Scientist: The target is the UPF0237 protein HMPREF9430_00184 from Bacillota, or possibly one domain of it: MRAVITVVGKDKPGILAYIATKCAEREINIVDVTQKVLQDLFTMIMIVEVPSNLENFRKVAYDLESAGDEQHLKVHVMHEDIFNSMHTI

The starting nanobody, numbered sequentially along the chain, is: EVQLVESGGGLVQAGGSLGLSCSASGLTFIIIFMGWYRQAPGKQREFVARILIFGRTFYADTVKGRFTISRDNAKNTVYLQMNSLKPEDTAVYYCSSLDLLGEGYWGQGTLVTVSS

In silico complex, binder last:
Amino acid sequence: MRAVITVVGKDKPGILAYIATKCAEREINIVDVTQKVLQDLFTMIMIVEVPSNLENFRKVAYDLESAGDEQHLKVHVMHEDIFNSMHTI
Amino acid sequence: EVQLVESGGGLVQAGGSLGLSCSASGLTFIIIFMGWYRQAPGKQREFVARILIFGRTFYADTVKGRFTISRDNAKNTVYLQMNSLKPEDTAVYYCSSLDLLGEGYWGQGTLVTVSS
């Protein structure tokens, strides 16, 4: 299934590598990435493919968000359909 | 500061076509979407079209099949191709955007007039 991952936090070396490694550990394929840094703020948004299973998706979201907290990064994981519907206004 | 500048508005006959563009400058964060709204005289501003960062598009029912939104990532520019125009499409068209942090931006608008 397709998901969107957003990452926001203080810029530092290795953020992309850290998140990408966490994705690889869970067999998550990274489809597209956009990142931008301005005034020490790192921002990134990714489209990924998660192995299809609802229980696995919830576990992946929790794991990634928790991994972000450990690095002082705000990580949010959502289904692509939810991301698209949240931006209707 | 973020600025959105529309261009391409004008007068066109019913059944005709017109292309709008919107250029963004001063972007500080990732833009989640860019899009278009319109406001006819005496009416509320209404949604027209939106394109998300990864290319997914959305259209109001009233323009579906006639209007096409697209983007040029290299130029931070969004386009609205309007075909089969009707007098009821007459309005001021506003470019809009939303960044990753939830901040919204608006252009000053460009007038489109469709005559019978």

Colleague: All the structures and binding outcomes here come from computation rather than measurement.

Scientist: How does predicted affinity respond to mutating the binder's isoleucine 32 to valine?

Colleague: It falls. This CDR1 mutation removes a methyl group but keeps the branching. Neither the mutant nor the starting design has a reliable placement on the target, so contacts can't explain the drop. The start remains the baseline.

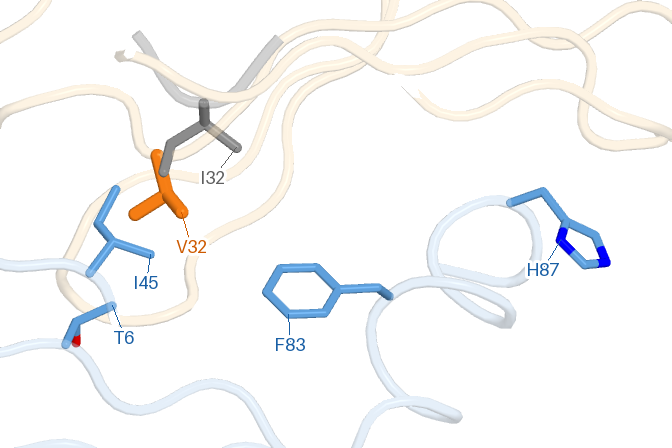
Isoleucine 32 to valine, with the old side chain in gray, the new in orange, and target residues including Ile45, Phe83 and His87 in blue. Throughout, dashed lines are the polar contacts of just the one model drawn; the discussion ignores those that don't recur across predictions.

Scientist: If phenylalanine 54 to leucine were the only difference, would binding stay the same?

Colleague: No, it is predicted to weaken. CDR2 trades an aromatic ring for a smaller aliphatic group. With both poses uncertain, I can't say what the ring contributes.

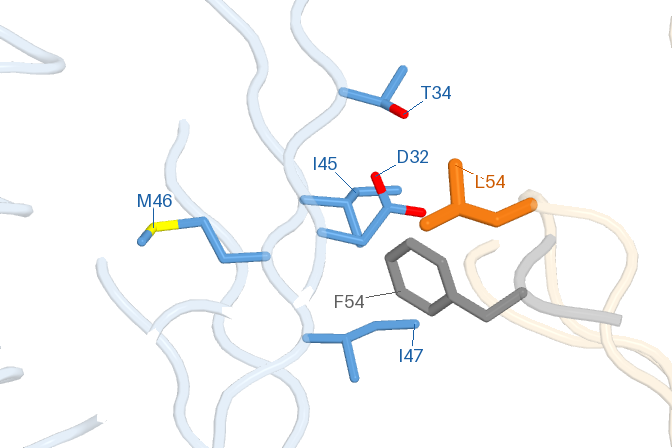
Phenylalanine 54 to leucine, with target Asp32, Thr34, Ile45, Met46 and Ile47.

Scientist: Would you expect isoleucine 53 to alanine to destabilise the complex?

Colleague: Yes, it is likely destabilised. Alanine removes most of a hydrophobic CDR2 side chain, though the pose is again too doubtful to identify a lost contact.

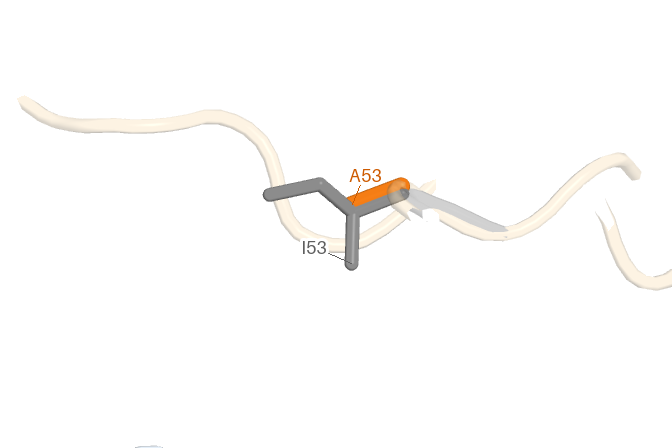
Isoleucine 53 to alanine, with the old binder laid onto the new pose and no target residue near enough to draw.

Scientist: What happens with leucine 27 to phenylalanine plus leucine 98 to phenylalanine?

Colleague: Predicted affinity drops. Adding rings to CDR1 and CDR3 leaves the placement unresolved, and their effects can't be separated.

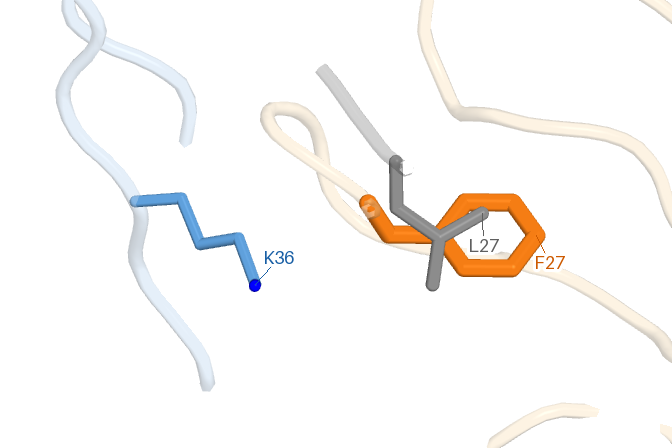
Leucine 27 to phenylalanine, with target Lys36.

Scientist: Would binding be unchanged with isoleucine 32 to tyrosine and arginine 50 to tyrosine?

Colleague: No, it is expected to decrease. CDR1 gains bulk and CDR2 loses a positive charge, but there is still no trustworthy interface to interpret. We keep the starting design.

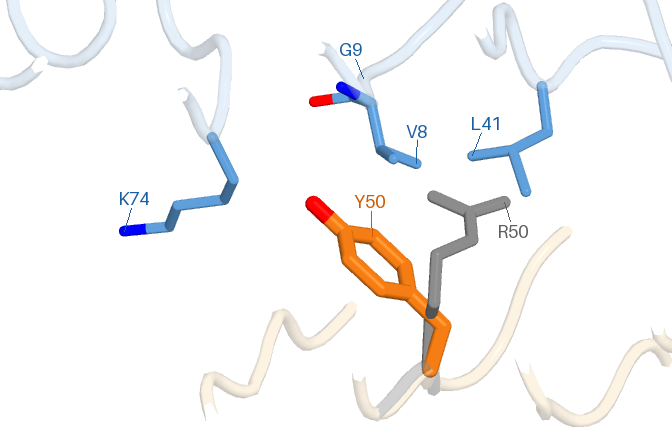
Arginine 50 to tyrosine, with the old binder laid onto the new pose beside target Val8, Gly9, Leu41 and Lys74.

Scientist: Is glycine 104 to threonine likely to destabilise the complex?

Colleague: No, it likely stabilises it, and this mutant becomes the baseline. The binder now has a credible pose, although Thr104 in CDR3 makes no consistent contact with the target. Threonine allows fewer backbone conformations than glycine, so it may help indirectly by steadying the loop.

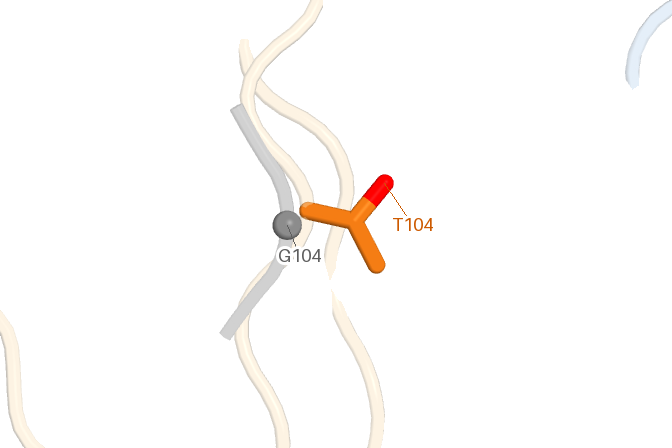
Glycine 104 to threonine, with no target residue close enough to draw.

Scientist: What is the effect of phenylalanine 54 to glycine with arginine 56 to tyrosine?

Colleague: Predicted affinity falls sharply, and the pose becomes unreliable. In the baseline, the binder's Phe54 lies against target strand residues Asp32, Ile45, Met46 and Ile47, while its CDR2 neighbour Arg56 only grazes target Asn84. Losing the ring from that largely hydrophobic patch is the likelier cause, but the pair doesn't isolate it.

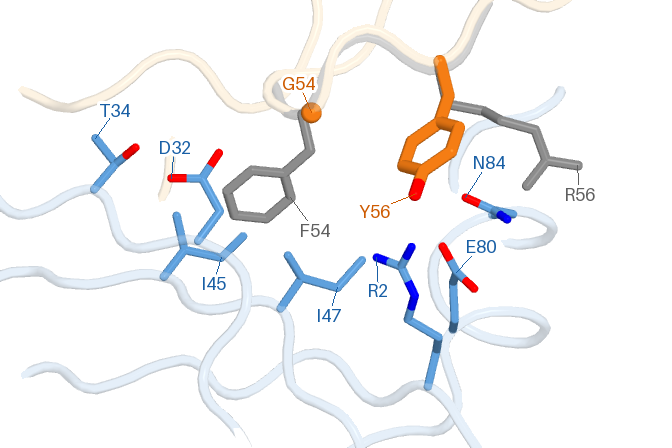
Phenylalanine 54 to glycine and arginine 56 to tyrosine, laid onto the earlier pose, with target residues including Asp32, Ile45, Ile47 and Asn84.

Scientist: With threonine 28 to glutamate and phenylalanine 58 to serine, would binding hold?

Colleague: No, it is predicted to decline. In the baseline, Thr28 in CDR1 makes a backbone hydrogen bond to target Lys36, and Phe58 in CDR2 rests against target Asn84. The mutant has no dependable pose. Either the added charge or the missing ring could be responsible.

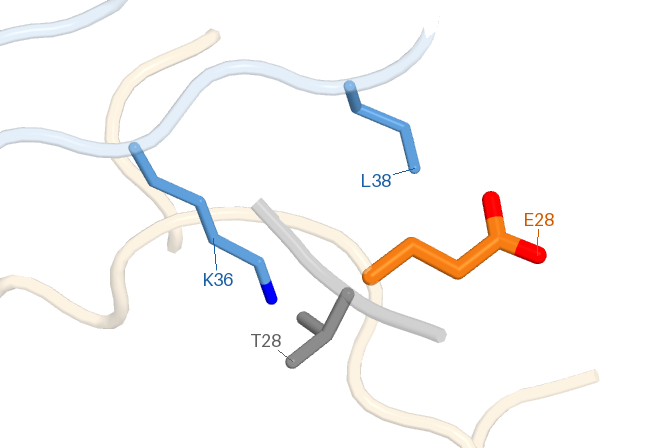
Threonine 28 to glutamate, with target Lys36 and Leu38.

Scientist: Would isoleucine 32 to threonine with leucine 98 to arginine destabilise the complex?

Colleague: Yes, the predicted destabilisation is large, and the placement turns uncertain. The baseline's Ile32 contacts target Phe83 and His87, and its Leu98 also meets His87. Putting a hydroxyl and a charge against those rings plausibly spoils nonpolar packing, though I can't apportion the loss.

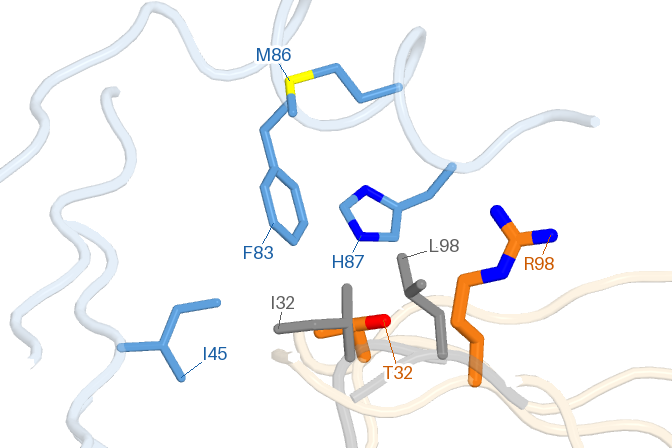
Isoleucine 32 to threonine and leucine 98 to arginine, with target Ile45, Phe83, Met86 and His87.

Scientist: How does the prediction change for threonine 28 to isoleucine plus arginine 50 to lysine?

Colleague: Predicted affinity rises, and both mutations enter the baseline. Ile28 preserves the backbone hydrogen bond to target Lys36, and the binder's Leu27 gains contact with target Gln39. Arg50 hydrogen-bonds to the backbone of target His87 and Ile89 and leans on His87 and Thr88, whereas Lys50 keeps only the packing against His87. Those losses leave the improvement poorly explained, and neither mutation can take the credit alone.

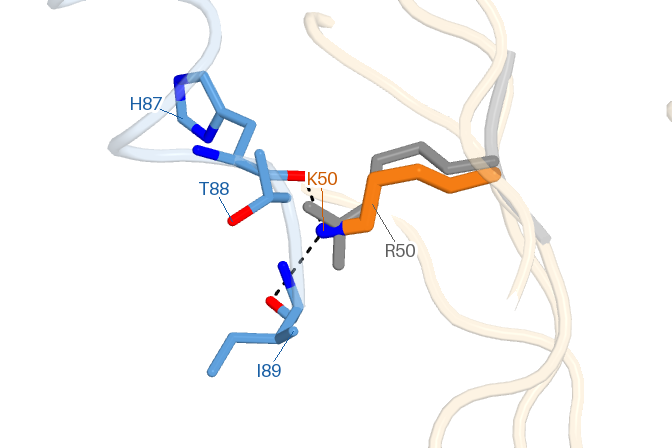
Arginine 50 to lysine, with target His87, Thr88 and Ile89.

Scientist: If isoleucine 32 to leucine and leucine 100 to phenylalanine were the only differences, would binding stay the same?

Colleague: No, it is predicted to weaken greatly, with no convincing pose left. The baseline's Ile32 touches target Phe83, and Leu100 in CDR3 sits against target Thr6, Thr43 and Ile45. A ring might crowd that surface, or the altered branching at 32 might fit poorly. This mutant alone can't distinguish them.

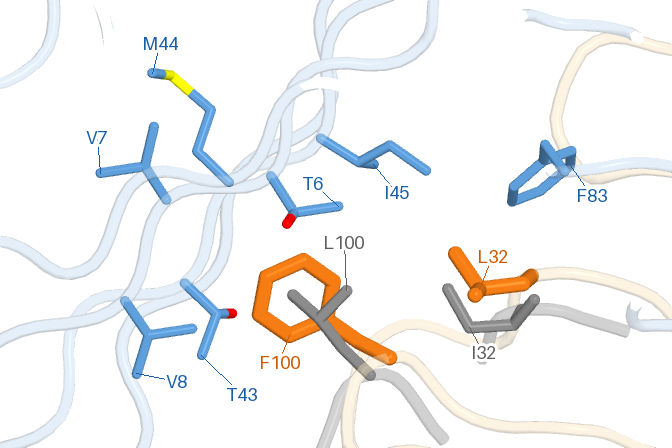
Leucine 100 to phenylalanine and isoleucine 32 to leucine, with target residues including Thr6, Thr43, Ile45 and Phe83.

Scientist: Would you expect leucine 27 to valine to destabilise the complex?

Colleague: Yes, it is likely much less stable. Leu27 reaches target Leu38 and Gln39, where a strand runs into a loop, while valine only brushes Lys36 and Leu38. CDR1 contacts also rearrange: Ile28 loses its backbone hydrogen bond to target Lys36 and meets Leu38, Phe29 trades target Leu38 for Thr43, and Ile30 gains target Ile45. Leucine's reach may hold this loop in position.

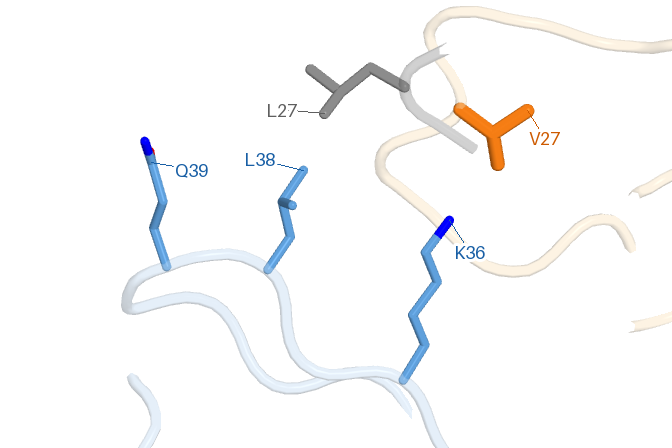
Leucine 27 to valine, with target Lys36, Leu38 and Gln39.

Scientist: What does isoleucine 28 to aspartate do?

Colleague: Predicted affinity drops steeply. Asp28 retains the backbone hydrogen bond to target Lys36 and adds contact with Leu38, but the binder's Leu27 loses both target Leu38 and Gln39. No salt bridge to the lysine appears. A carboxylate may be a poor neighbour for Leu38, and again a loss accompanies disturbed Leu27 packing.

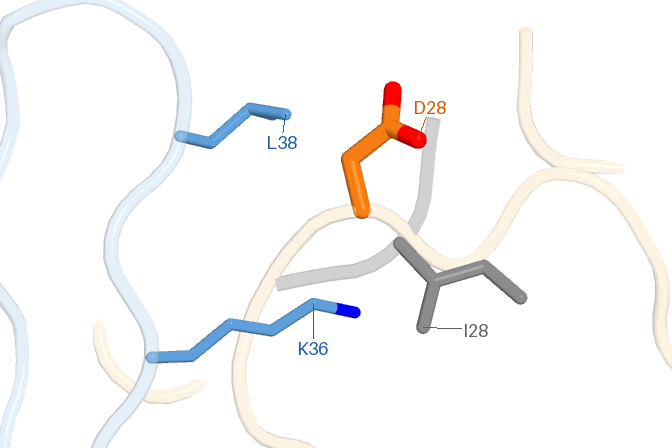
Isoleucine 28 to aspartate, with target Lys36 and Leu38.

Scientist: Would binding remain the same with just leucine 101 to lysine?

Colleague: No, a large decrease is predicted, and the pose is no longer trustworthy. Leu101 in CDR3 covers target Val8 and Leu41. Both are hydrophobic, so they probably offer nothing to offset burying lysine's charge.

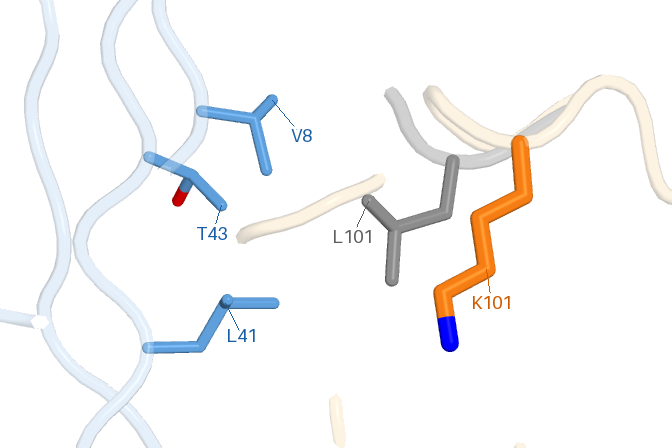
Leucine 101 to lysine, laid onto the earlier pose, with target Val8, Leu41 and Thr43.

Scientist: Are isoleucine 28 to proline and isoleucine 32 to valine together likely to destabilise the complex?

Colleague: Yes, severely in the prediction, and the binder's placement becomes doubtful. Proline constrains the backbone and lacks an amide hydrogen, which could disturb the bond from position 28 to target Lys36. Valine has less reach toward target Phe83 and was already unfavorable in the starting design. Both could contribute.

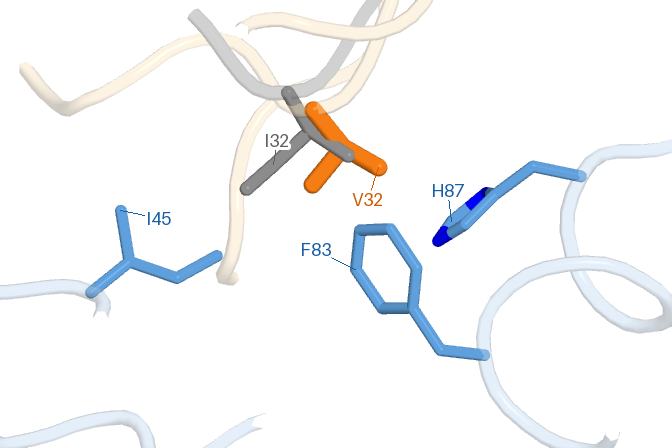
Isoleucine 32 to valine, laid onto the earlier pose, with target Ile45, Phe83 and His87.

Scientist: How does isoleucine 30 to valine affect predicted affinity?

Colleague: It falls. Val30 in CDR1 still meets target Thr34, Gln35, Lys36 and Thr43. Elsewhere, the binder's Lys50 gains target Thr88, but Leu27 loses target Gln39 and Leu100 loses target Ile45. The extra methyl of isoleucine may help seat the surrounding loops.

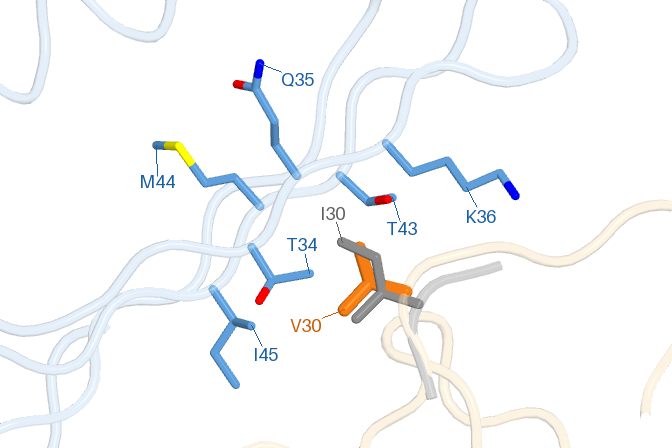
Isoleucine 30 to valine, with target residues including Thr34, Gln35, Lys36 and Thr43.

Scientist: If phenylalanine 54 to alanine were the only difference, would binding be unchanged?

Colleague: No, it is predicted to be far weaker, with no reliable pose. A methyl group can't replace the ring across target Asp32, Ile45, Met46 and Ile47. This isolates position 54 and, alongside the leucine and glycine mutants, suggests that the patch needs a broad hydrophobic side chain.

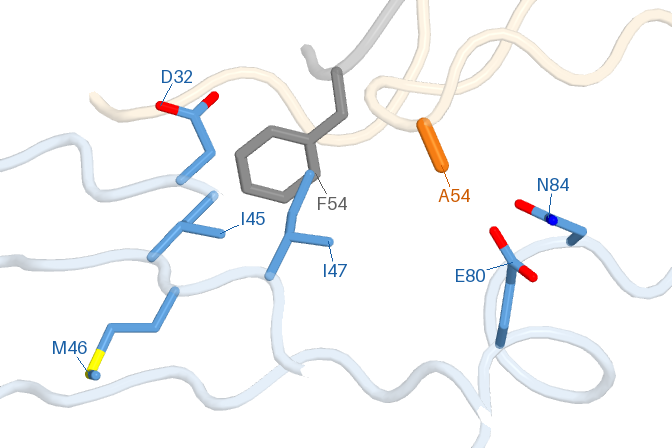
Phenylalanine 54 to alanine, with target residues including Asp32, Ile45, Met46 and Ile47.

Scientist: Would isoleucine 32 to leucine, on its own, destabilise the complex?

Colleague: No, the complex is likely stabilised, and this becomes the baseline. Leucine keeps the contact with target Phe83. The binder's Phe33 gains target Met86, while its Ser96 hydrogen-bonds to target Thr88 and Thr104 rests against that same residue. Moving the branch outward may let the target's C-terminal stretch settle better. It also implicates leucine 100 to phenylalanine in the earlier paired loss.

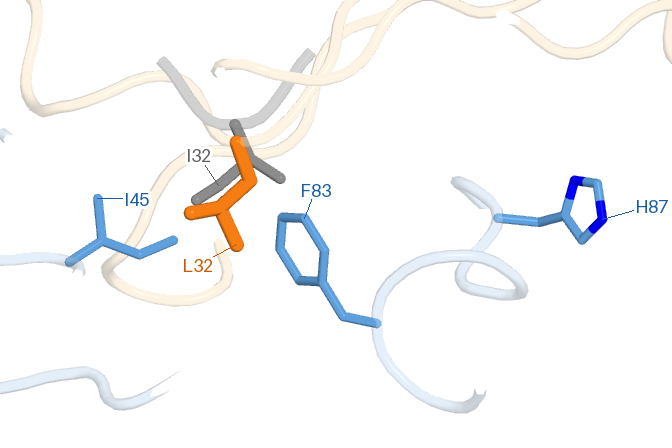
Isoleucine 32 to leucine, with target Ile45, Phe83 and His87.

Scientist: What follows from leucine 52 to glycine with arginine 56 to lysine?

Colleague: Predicted affinity rises, so both CDR2 mutations are kept. Leu52 lies against target Phe83 and Asn84, whereas glycine has no lasting contact. Arg56 skims target Glu80 and Asn84, and lysine only Asn84. The binder's Phe33 now reaches target Phe83 and Asn84, and framework Tyr37 hydrogen-bonds to the backbone of target His87, although Phe33, Ser96 and Thr104 all lose target Thr88. Removing the leucine may make room for Phe33, but the mutations aren't tested separately.

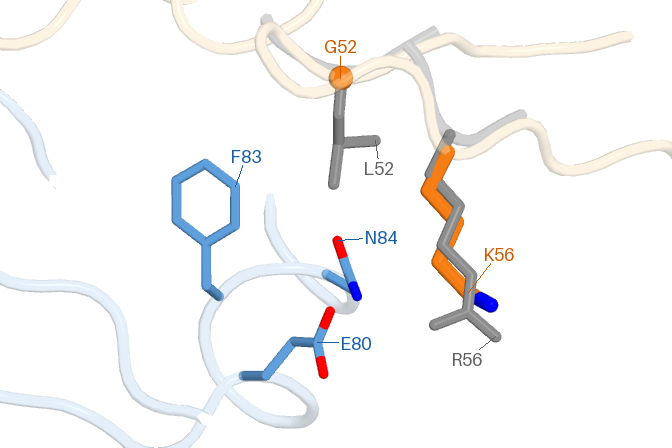
Leucine 52 to glycine and arginine 56 to lysine, with target Glu80, Phe83 and Asn84.

Scientist: Which design is best overall?

Colleague: That last mutant, which has a confidently modelled interface and far better predicted binding than the start. It carries Ile28, Leu32, Lys50, Gly52, Lys56 and Thr104: EVQLVESGGGLVQAGGSLGLSCSASGLIFIILFMGWYRQAPGKQREFVAKIGIFGKTFYADTVKGRFTISRDNAKNTVYLQMNSLKPEDTAVYYCSSLDLLGETYWGQGTLVTVSS

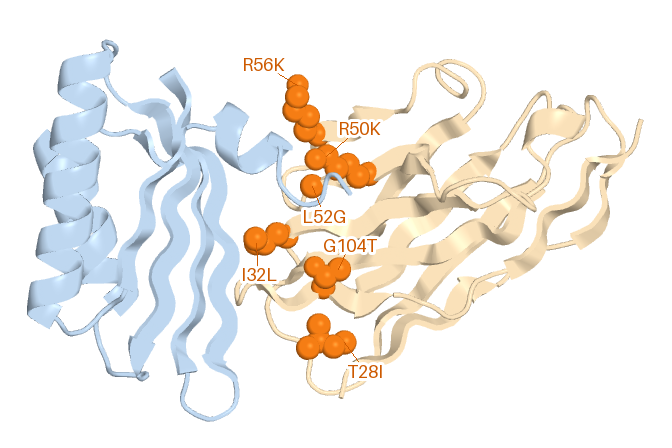
The final complex, with the target in pale blue, the binder in pale orange and side chains that differ from the start as orange spheres.

Scientist: So what does this target want from a binder?

Colleague: The predictions favor hydrophobic side chains of the right size across its strands. The binder's Phe54 covers the patch around target Val4, Ile45, Met46 and Ile47, with Ile53 alongside. Leu100 meets target Thr43 and Ile45, and Leu101 covers target Val8 and Leu41. In CDR1, Leu27, Phe29 and Ile30 line the target between Thr34 and Thr43, while an uncharged residue at 28 supplies a backbone hydrogen bond to target Lys36.

The target's C-terminal helix and tail, from Phe83 to Ile89, take packing from the binder's Leu32, Phe33, Phe58 and Leu98, plus hydrogen bonds from Tyr37, Lys50 and Ser96. Threonine is favored over glycine at binder position 104, as is the pairing of Gly52 with Lys56.

The predictions argue against shrinking binder positions 27, 30, 53 or 54, placing an acid at 28 or a lysine at 101, and probably putting a ring at 100.